# Substitutions in a minibinder against an Aureispira helix-turn-helix protein

## The starting design

The target is a helix-turn-helix domain containing protein from an unclassified Aureispira, and the sequence used may be one domain of it. The binder is a 66-residue minibinder whose two helices are joined by a loop. Helix 1 is rich in arginine and lysine towards its N-terminal end, while helix 2 mixes charged residues with greasy ones.

How the starting design sits on the target is an open question, because its modelled pose was too uncertain to assign contacts. All structures and outcomes below were calculated, not measured, and whether any of these designs really binds is unknown.

Target sequence: MTANDRVREMMEKLNIKQRDILEKEPRLRQNTLSSNLRDSVWPNGLLAAALSTHWGINLNWVYTGEGAETLQESDKQVQIAYLKQQIEDLASVTD

Starting binder sequence: MLSKSERRRRARRLLKRAIAVIGKVQAQFYELYGEEPPEKFRSVDSDDPKEAVRFLKRLFDALLSN

In silico complex, binder last:
């Protein structure tokens, strides 16, 4: 699964149209966007930044396939891991 | 080896920490699911830190499984 596949998947999941992206990032040309969505190995940096900034897509996940798909979910996972560590610390000292 | 008074002070500190973490997990439950935890997880009725930590573990398990 390529980075371009993950971008297309998230556009479908979040109902993001190409025109929505061009509206949010006027420096991005239509033909560049279309090319990045078809077969490009690397999404254009302006496209990637727009998706992260305006739709909260986790670029680490886009490029690597690892981690949460959105920044909000990534933040939730970090908070949960922190709470888990606090609970384990408490358990170890109360036993 | 801790003295009796040192053990009591330690137990009080641990209870306060456990209650604080319980509150944080309850808040996280609301953040994730848009509602308070089930009624059985809304309060702990104990002054024993071991009981509070057991309650906390059950609440956290509910957070992860919901």
């Amino acid at each position: 699964m390529t980075a371009n596949d993950r971008v297309r998947e998230m556009m479908e999941k979040l109902n993001i149209k190409q025109r929505d992206i061009l509206e949010k990032e006027p420096r991005l040309r239509q033909n560049t966007l279309s090319s990045n969505l078809r077969d490009s190995v690397w999404p254009n940096g302006l496209l990637a930044a727009a998706l992260s900034t305006h739709w909260g897509i986790n670029l680490n996940w886009v490029y690597t396939g690892e981690g949460a798909e959105t920044l909000q979910e990534s933040d939730k996972q970090v908070q949960i891991a922190y709470l888990k560590q606090q609970i384990e610390d408490l358990a170890s000292v109360t036993d | 080896m801790l003295s009796k008074s040192e053990r009591r002070r330690r137990a009080r500190r641990l209870l306060k920490r456990a209650i604080a973490v319980i509150g944080k997990v309850q808040a996280q439950f609301y953040e994730l699911y848009g509602e308070e935890p089930p009624e059985k997880f809304r309060s702990v009725d104990s002054d024993d830190p071991k009981e509070a930590v057991r309650f906390l573990k059950r609440l956290f398990d509910a957070l992860l499984s919901n």

Each round tried one or more substitutions on the parent, meaning the best design so far.

## Helix 2 and the outer turns of helix 1

The first round was L56Y, in the binder's helix 2. With no reliable pose, nothing could be said about what L56 touched. Predicted affinity fell, and the parent stayed as it was. Y56 had no dependable contacts either, so the cause is open; one possibility is that the larger, partly polar tyrosine suited a greasy position less well.

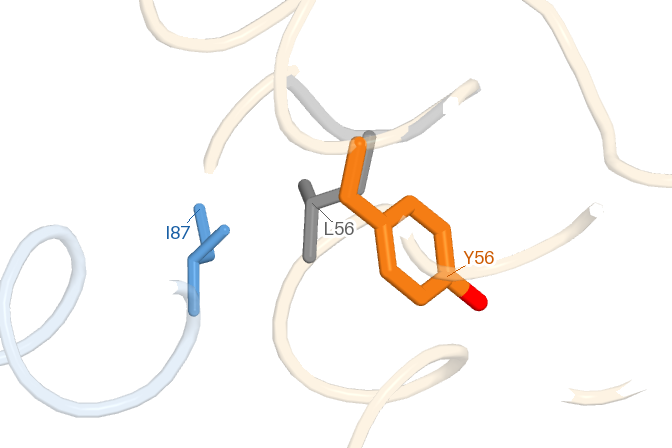
L56Y with the old side chain in gray, the new one in orange and target residue I87 in blue, the old binder being laid onto the new pose. Each close-up shows one of several predicted models, with close polar atoms joined by dashes; some don't hold up in repeat predictions, and the text doesn't count them.

Next came R10N, near the N-terminal end of the binder's helix 1. It swapped a long, positively charged side chain for a short, neutral, polar one, again with no trustworthy contacts for the original. Predicted binding was essentially unchanged, and R10 was kept. The model gave no contacts for N10, so the round showed only that losing this charge made little difference to the score in that parent.

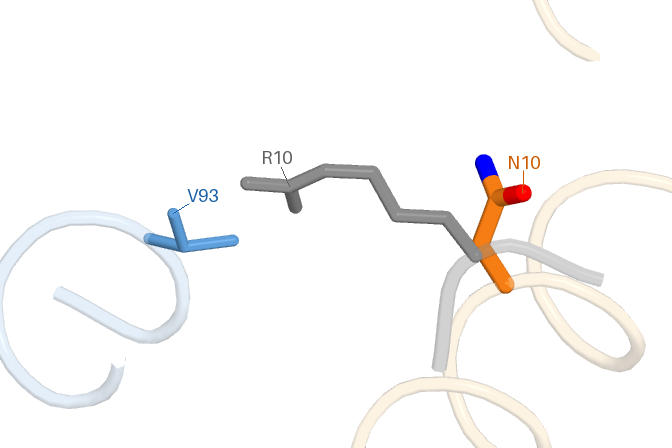
Close-up of R10N with target residue V93.

V53Q returned to helix 2, replacing a small greasy side chain with a longer polar one. The contacts of V53 were as unclear as the others. The variant was inferior to the parent by the computed score and was dropped. Q53 had no readable contacts, but a polar amide in place of a hydrophobic side chain is a plausible cost.

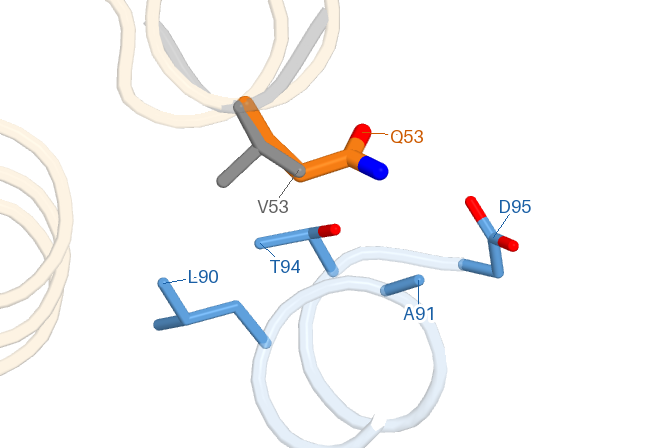
Close-up of V53Q with target residues L90, A91, T94 and D95, the old binder being laid onto the new pose.

F60E, further along helix 2, exchanged a large aromatic side chain for a negatively charged one. What F60 touched was likewise unresolved. The substitution was predicted to destabilize the complex, so F60 remained. No contacts could be read for E60; the likely reason is the loss of a large hydrophobic surface.

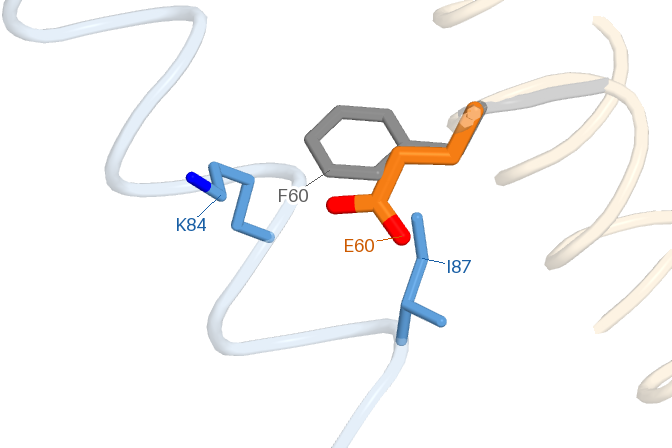
Close-up of F60E with target residues K84 and I87, the old binder being laid onto the new pose.

K24F moved to the middle of helix 1, turning a charged side chain into an aromatic one. K24 had no dependable contacts to compare. By the score, the variant and the parent were about level in predicted binding, and K24 stayed. With F24 also unplaced, there was no structural basis for saying why.

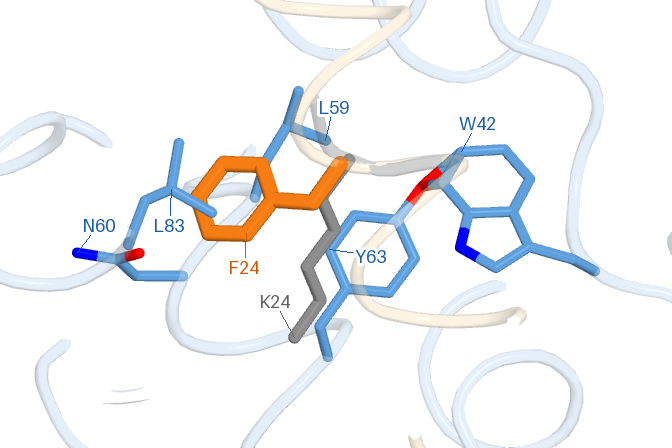
Close-up of K24F with target residues W42, L59, N60, Y63 and L83, the old binder being laid onto the new pose.

V53E+L56Y then altered two helix 2 positions together, placing a negative charge at 53 and a tyrosine at 56. Neither original residue had a reliable contact. Predicted affinity dropped, and the pair was not carried forward. Contacts stayed unreadable and V53E was never tried alone, so the blame cannot be divided, though L56Y and V53Q had each scored worse singly.

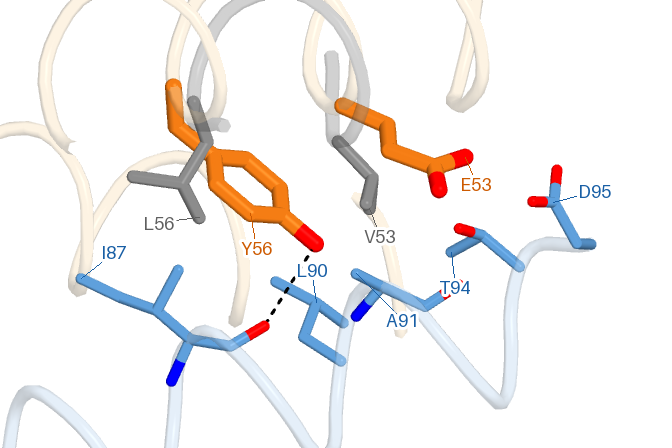
Close-up of V53E+L56Y with target residues I87, L90, A91, T94 and D95, the old binder being laid onto the new pose.

## The middle of helix 1

V21L+G23K lengthened two side chains in the binder's helix 1, one greasy and one charged. Neither V21 nor G23 had contacts that could be trusted beforehand. Predicted binding was greatly improved, and the double variant became the parent. The model now offered a confident pose, with L21 against Q86, I87 and L90 of the target, while K23 had no lasting contact. Leucine's larger hydrophobic surface may have helped, but this round could not separate the two substitutions.

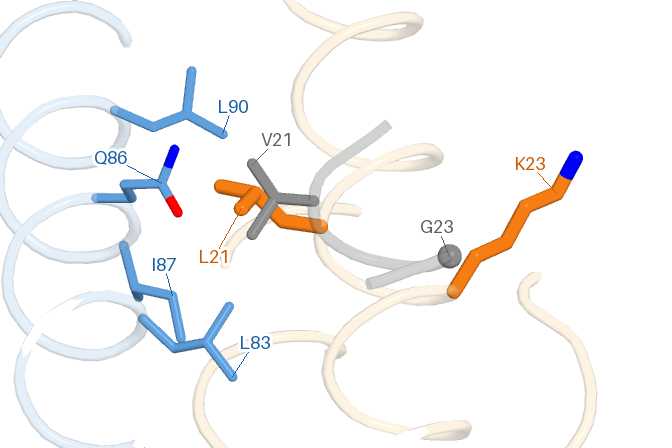
Close-up of V21L+G23K with target residues L83, Q86, I87 and L90.

K50R tested the beginning of helix 2, where K50 lay against the target's T94. Predicted affinity hardly moved, and K50 was retained. R50 touched T94 as well, which fits a swap that preserved both the positive charge and the contact.

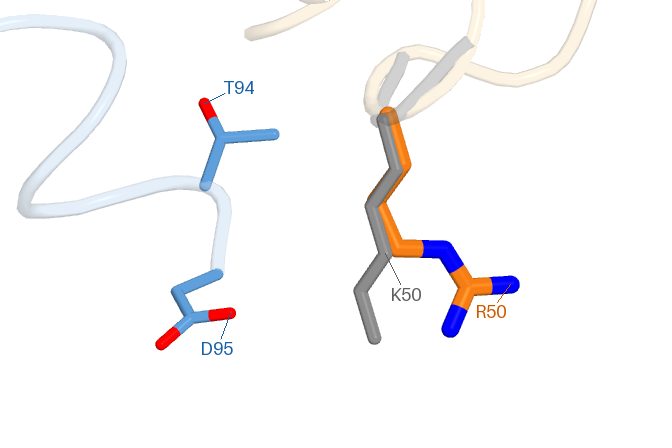
Close-up of K50R with target residues T94 and D95.

K24V came back to the middle of helix 1, where K24 now rested against L83 of the target. The substitution was predicted to stabilize the complex by a large margin, and it joined V21L and G23K in the parent. V24 reached L59, N60 and Y63 as well as L83. Elsewhere, R17 gained a salt bridge with E66, and I19 and A20 met W42, while L21 lost L90, Q28 lost L83 and L32 lost I80. A greasy side chain probably suits this largely hydrophobic patch better than a charged one. The level result for K24F does not contradict that, since it was tried in a parent without a reliable pose.

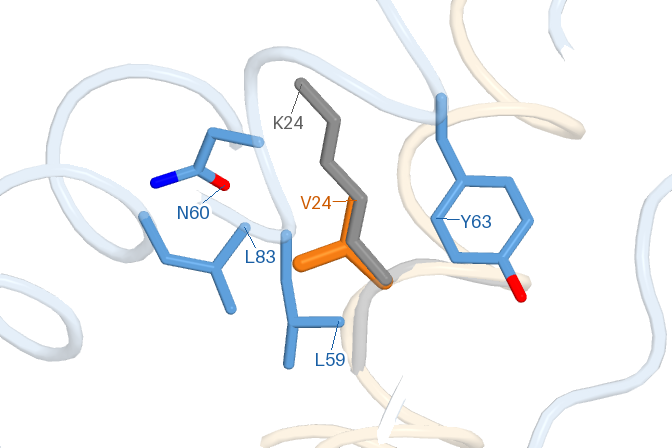
Close-up of K24V with target residues L59, N60, Y63 and L83, the old binder being laid onto the new pose.

## The C-terminal end of helix 1, the loop and the start of helix 2

Y30R replaced an aromatic residue towards the end of helix 1 with a charged one. Y30 had been nestled against G45 and L46 of the target. Predicted affinity fell sharply, and Y30 was restored. R30 held no steady contact, the whole pose shifted, and the salt bridge from R17 to E66 was lost along with the contacts of I19 and A20 with W42. The likely reason is that arginine could not replace the tyrosine's aromatic surface here.

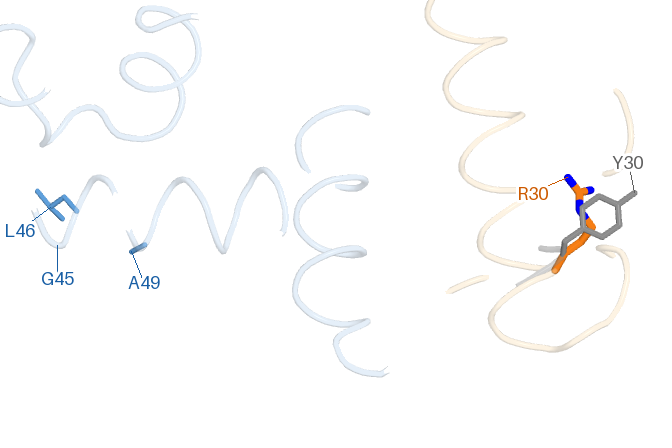
Close-up of Y30R with target residues G45, L46 and A49.

E31D shortened the neighbouring acidic side chain. E31 had made a hydrogen bond to S52 and a salt bridge with K76, both on the target. Predicted binding was unchanged for practical purposes, and E31 was kept. D31 preserved both interactions and added a hydrogen bond to T53. Keeping the negative charge opposite K76 probably explains the tolerance.

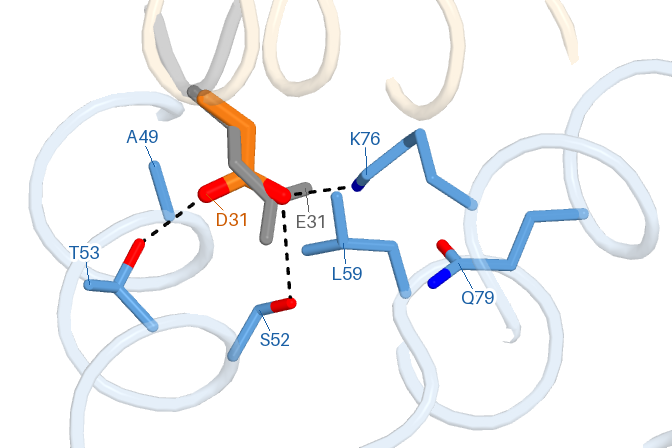
Close-up of E31D with target residues A49, S52, T53, L59, K76 and Q79.

Q28E+G34V paired a new negative charge in helix 1 with a bulkier residue in the loop. Q28 had touched L59, and the backbone of G34 had made a hydrogen bond to the target's R27. The score put the pair close to the parent in predicted affinity, and neither substitution was adopted. E28 kept L59 and gained a salt bridge with K76, while V34 kept the backbone hydrogen bond. The added salt bridge brought no visible net gain, but with two changes at once a small benefit and a small cost could have cancelled.

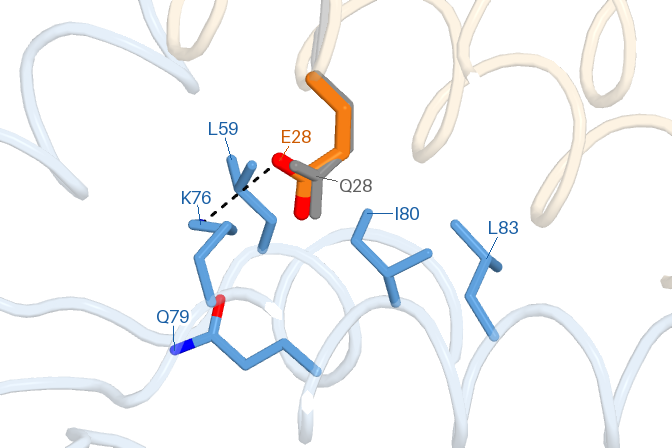
Close-up of the Q28E part of the round with target residues L59, K76, Q79, I80 and L83.

K50P put a rigid, uncharged residue at the start of helix 2, where K50 touched T94. The predicted effect on binding was negligible, and the parent was left alone. P50 still met T94. Since K50R had also been neutral, the simplest inference is that this position depends little on side-chain charge.

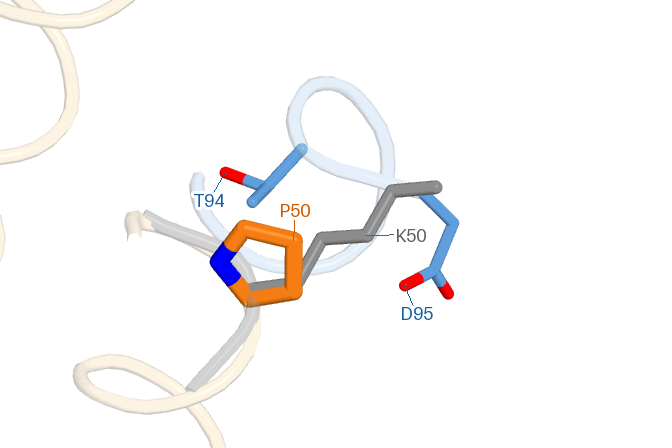
Close-up of K50P with target residues T94 and D95.

## Around W42 and Y63

K23W+A27I enlarged two side chains in helix 1. K23 had lain against W42 and Y63 of the target, and A27 against G45 and L59. The pair was far inferior by the computed score and was discarded. The model no longer placed the binder with any confidence, so no new contacts could be read. Added bulk at a close-fitting surface is a reasonable suspicion, but the round could not show which substitution did the harm.

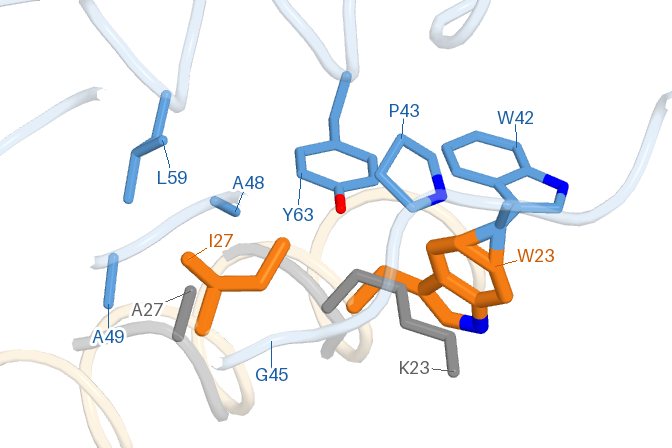
Close-up of K23W+A27I with target residues W42, P43, G45, A48, A49, L59 and Y63.

R17F+V25T changed two more positions in helix 1. R17 had formed a salt bridge with E66 and a hydrogen bond to Q86 while touching L90; V25 had touched L83. Predicted affinity stayed about where it was, and the parent was unaltered. F17 lay against T64, E66 and L90, T25 still met L83, and Q28 gained I80. Perhaps the new aromatic contacts offset the lost polar ones, although the two substitutions were not separated.

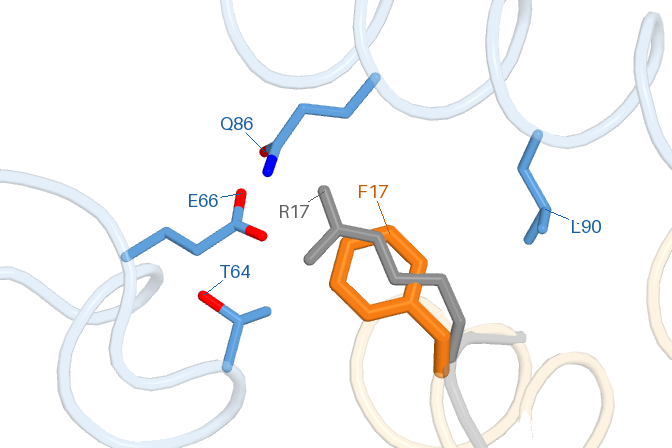
Close-up of the R17F part of the round with target residues T64, E66, Q86 and L90.

K23I placed a branched, greasy side chain where K23 met W42 and Y63. It was predicted to destabilize the complex severely, and K23 was kept. I23 touched the same two target residues. Nearby, A27 and Q28 both left L59, with A27 gaining A49 and Q28 gaining I80. These modest shifts do not account for so large a fall, and the reason remains unclear.

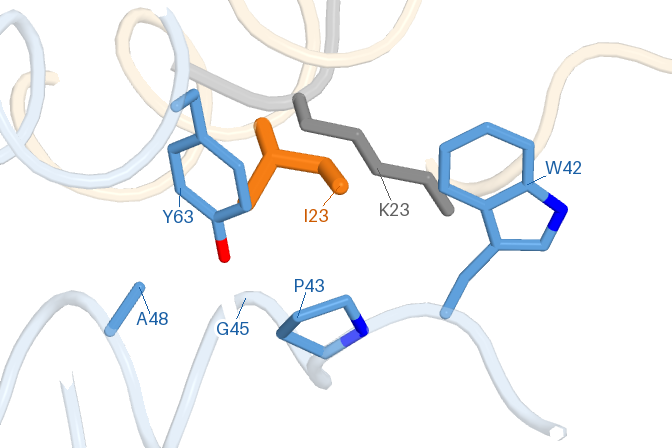
Close-up of K23I with target residues W42, P43, G45, A48 and Y63.

K23G removed the side chain at the same position, again one that had reached W42 and Y63. Predicted binding was not meaningfully altered, and K23 stayed in the parent. G23 made only faint contact with those two residues, while A20 exchanged W42 for T64. The inference is that the lysine side chain contributed little to the score here.

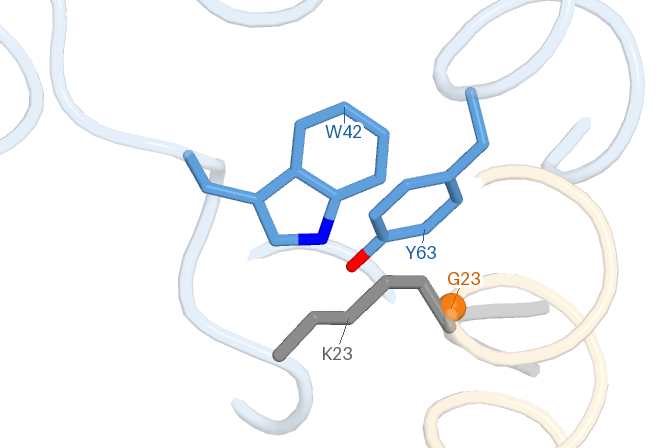
Close-up of K23G with target residues W42 and Y63.

## The L59 and K76 side of helix 1

Q28L exchanged a polar side chain for a greasy one of similar size, at a position that touched L59 of the target. Predicted affinity rose, and the substitution was carried forward. L28 still met L59, while V24 lost its contact with N60. The contact list therefore shows no gain, but a hydrophobic side chain beside a leucine is a sensible match and may explain the result.

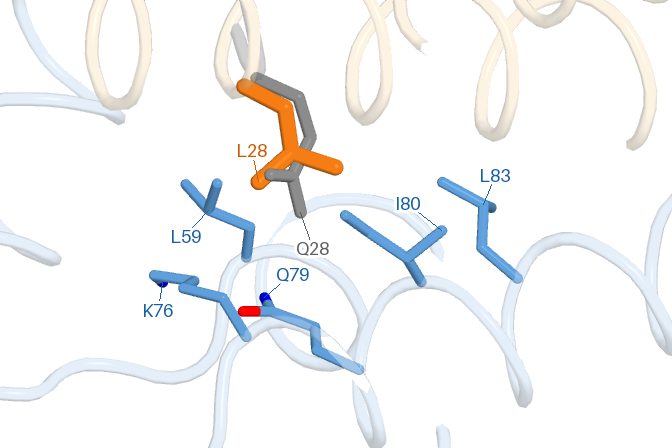
Close-up of Q28L with target residues L59, K76, Q79, I80 and L83.

E31L tried a similar polar-to-greasy change three residues along. E31 had been hydrogen bonded to S52 and had both touched K76 and formed a salt bridge with it. The result was inferior to the parent by the computed score, and E31 was kept. L31 met T53 and K76 but had neither polar interaction; L21 gained L83 and V24 regained N60. Losing the negative charge beside K76 is the likely cost, in keeping with the neutral result for E31D.

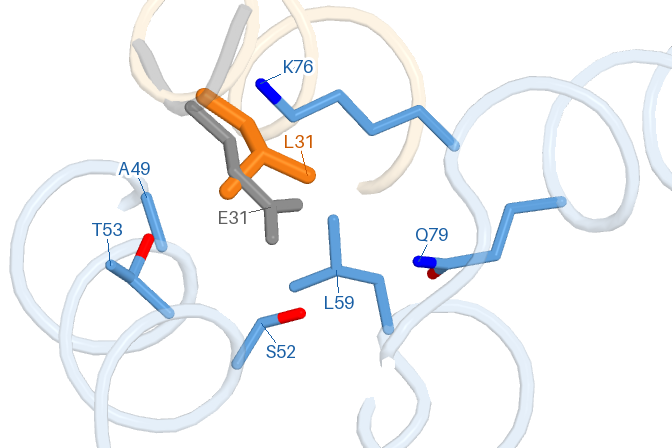
Close-up of E31L with target residues A49, S52, T53, L59, K76 and Q79.

## The final complex

The overall best was the parent carrying V21L+G23K+K24V+Q28L, which was far superior to the starting design in predicted binding. Its modelled pose was confident. Helix 1 supplied most of the contacts, and helix 2 added a greasy strip: V53 against L90, A91 and T94, L56 against I87, and F60 against I80, L83, K84 and I87.

Final binder sequence: MLSKSERRRRARRLLKRAIALIKVVQALFYELYGEEPPEKFRSVDSDDPKEAVRFLKRLFDALLSN

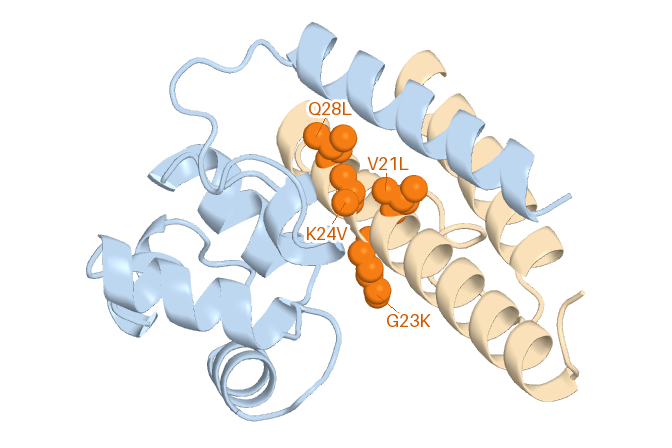
The whole final complex, with the target in pale blue, the binder in pale orange and the side chains that differ from the start shown as orange spheres.

## What this target wants from a binder

The predictions favor a mostly greasy face on helix 1, with charge kept where the target offers a partner. Position 24 should be hydrophobic: valine met L59, Y63 and L83 in the final model and was far better than lysine, although phenylalanine had made no difference in the unplaced starting design. Position 28 favored leucine beside L59. Leucine at 21, against Q86 and I87, is probably worth keeping, but it arrived together with G23K. The later neutral K23G result hints that L21 mattered more, without proving it.

Position 30 wants its aromatic tyrosine against G45 and L46, and arginine there should be avoided. Position 31 wants a negative charge facing K76, with glutamate and aspartate about equal and leucine worse. At 23, lysine and glycine scored alike, whereas isoleucine was strongly disfavored. Tryptophan at 23 also failed, but only alongside A27I, so caution about bulk at 27 remains a guess.

On helix 2, the predictions favor keeping V53, L56 and F60 greasy, and avoiding glutamine at 53, tyrosine at 56 and glutamate at 60. Those tests were made before a reliable pose existed, but the final contacts agree with them. Position 50 tolerated lysine, arginine and proline. R10 made a hydrogen bond to the backbone of V93 in the final model, yet asparagine had been neutral in the starting design, so its importance is unsettled. R17 is also uncertain: its salt bridge with E66 looks useful, but phenylalanine was tolerated alongside V25T.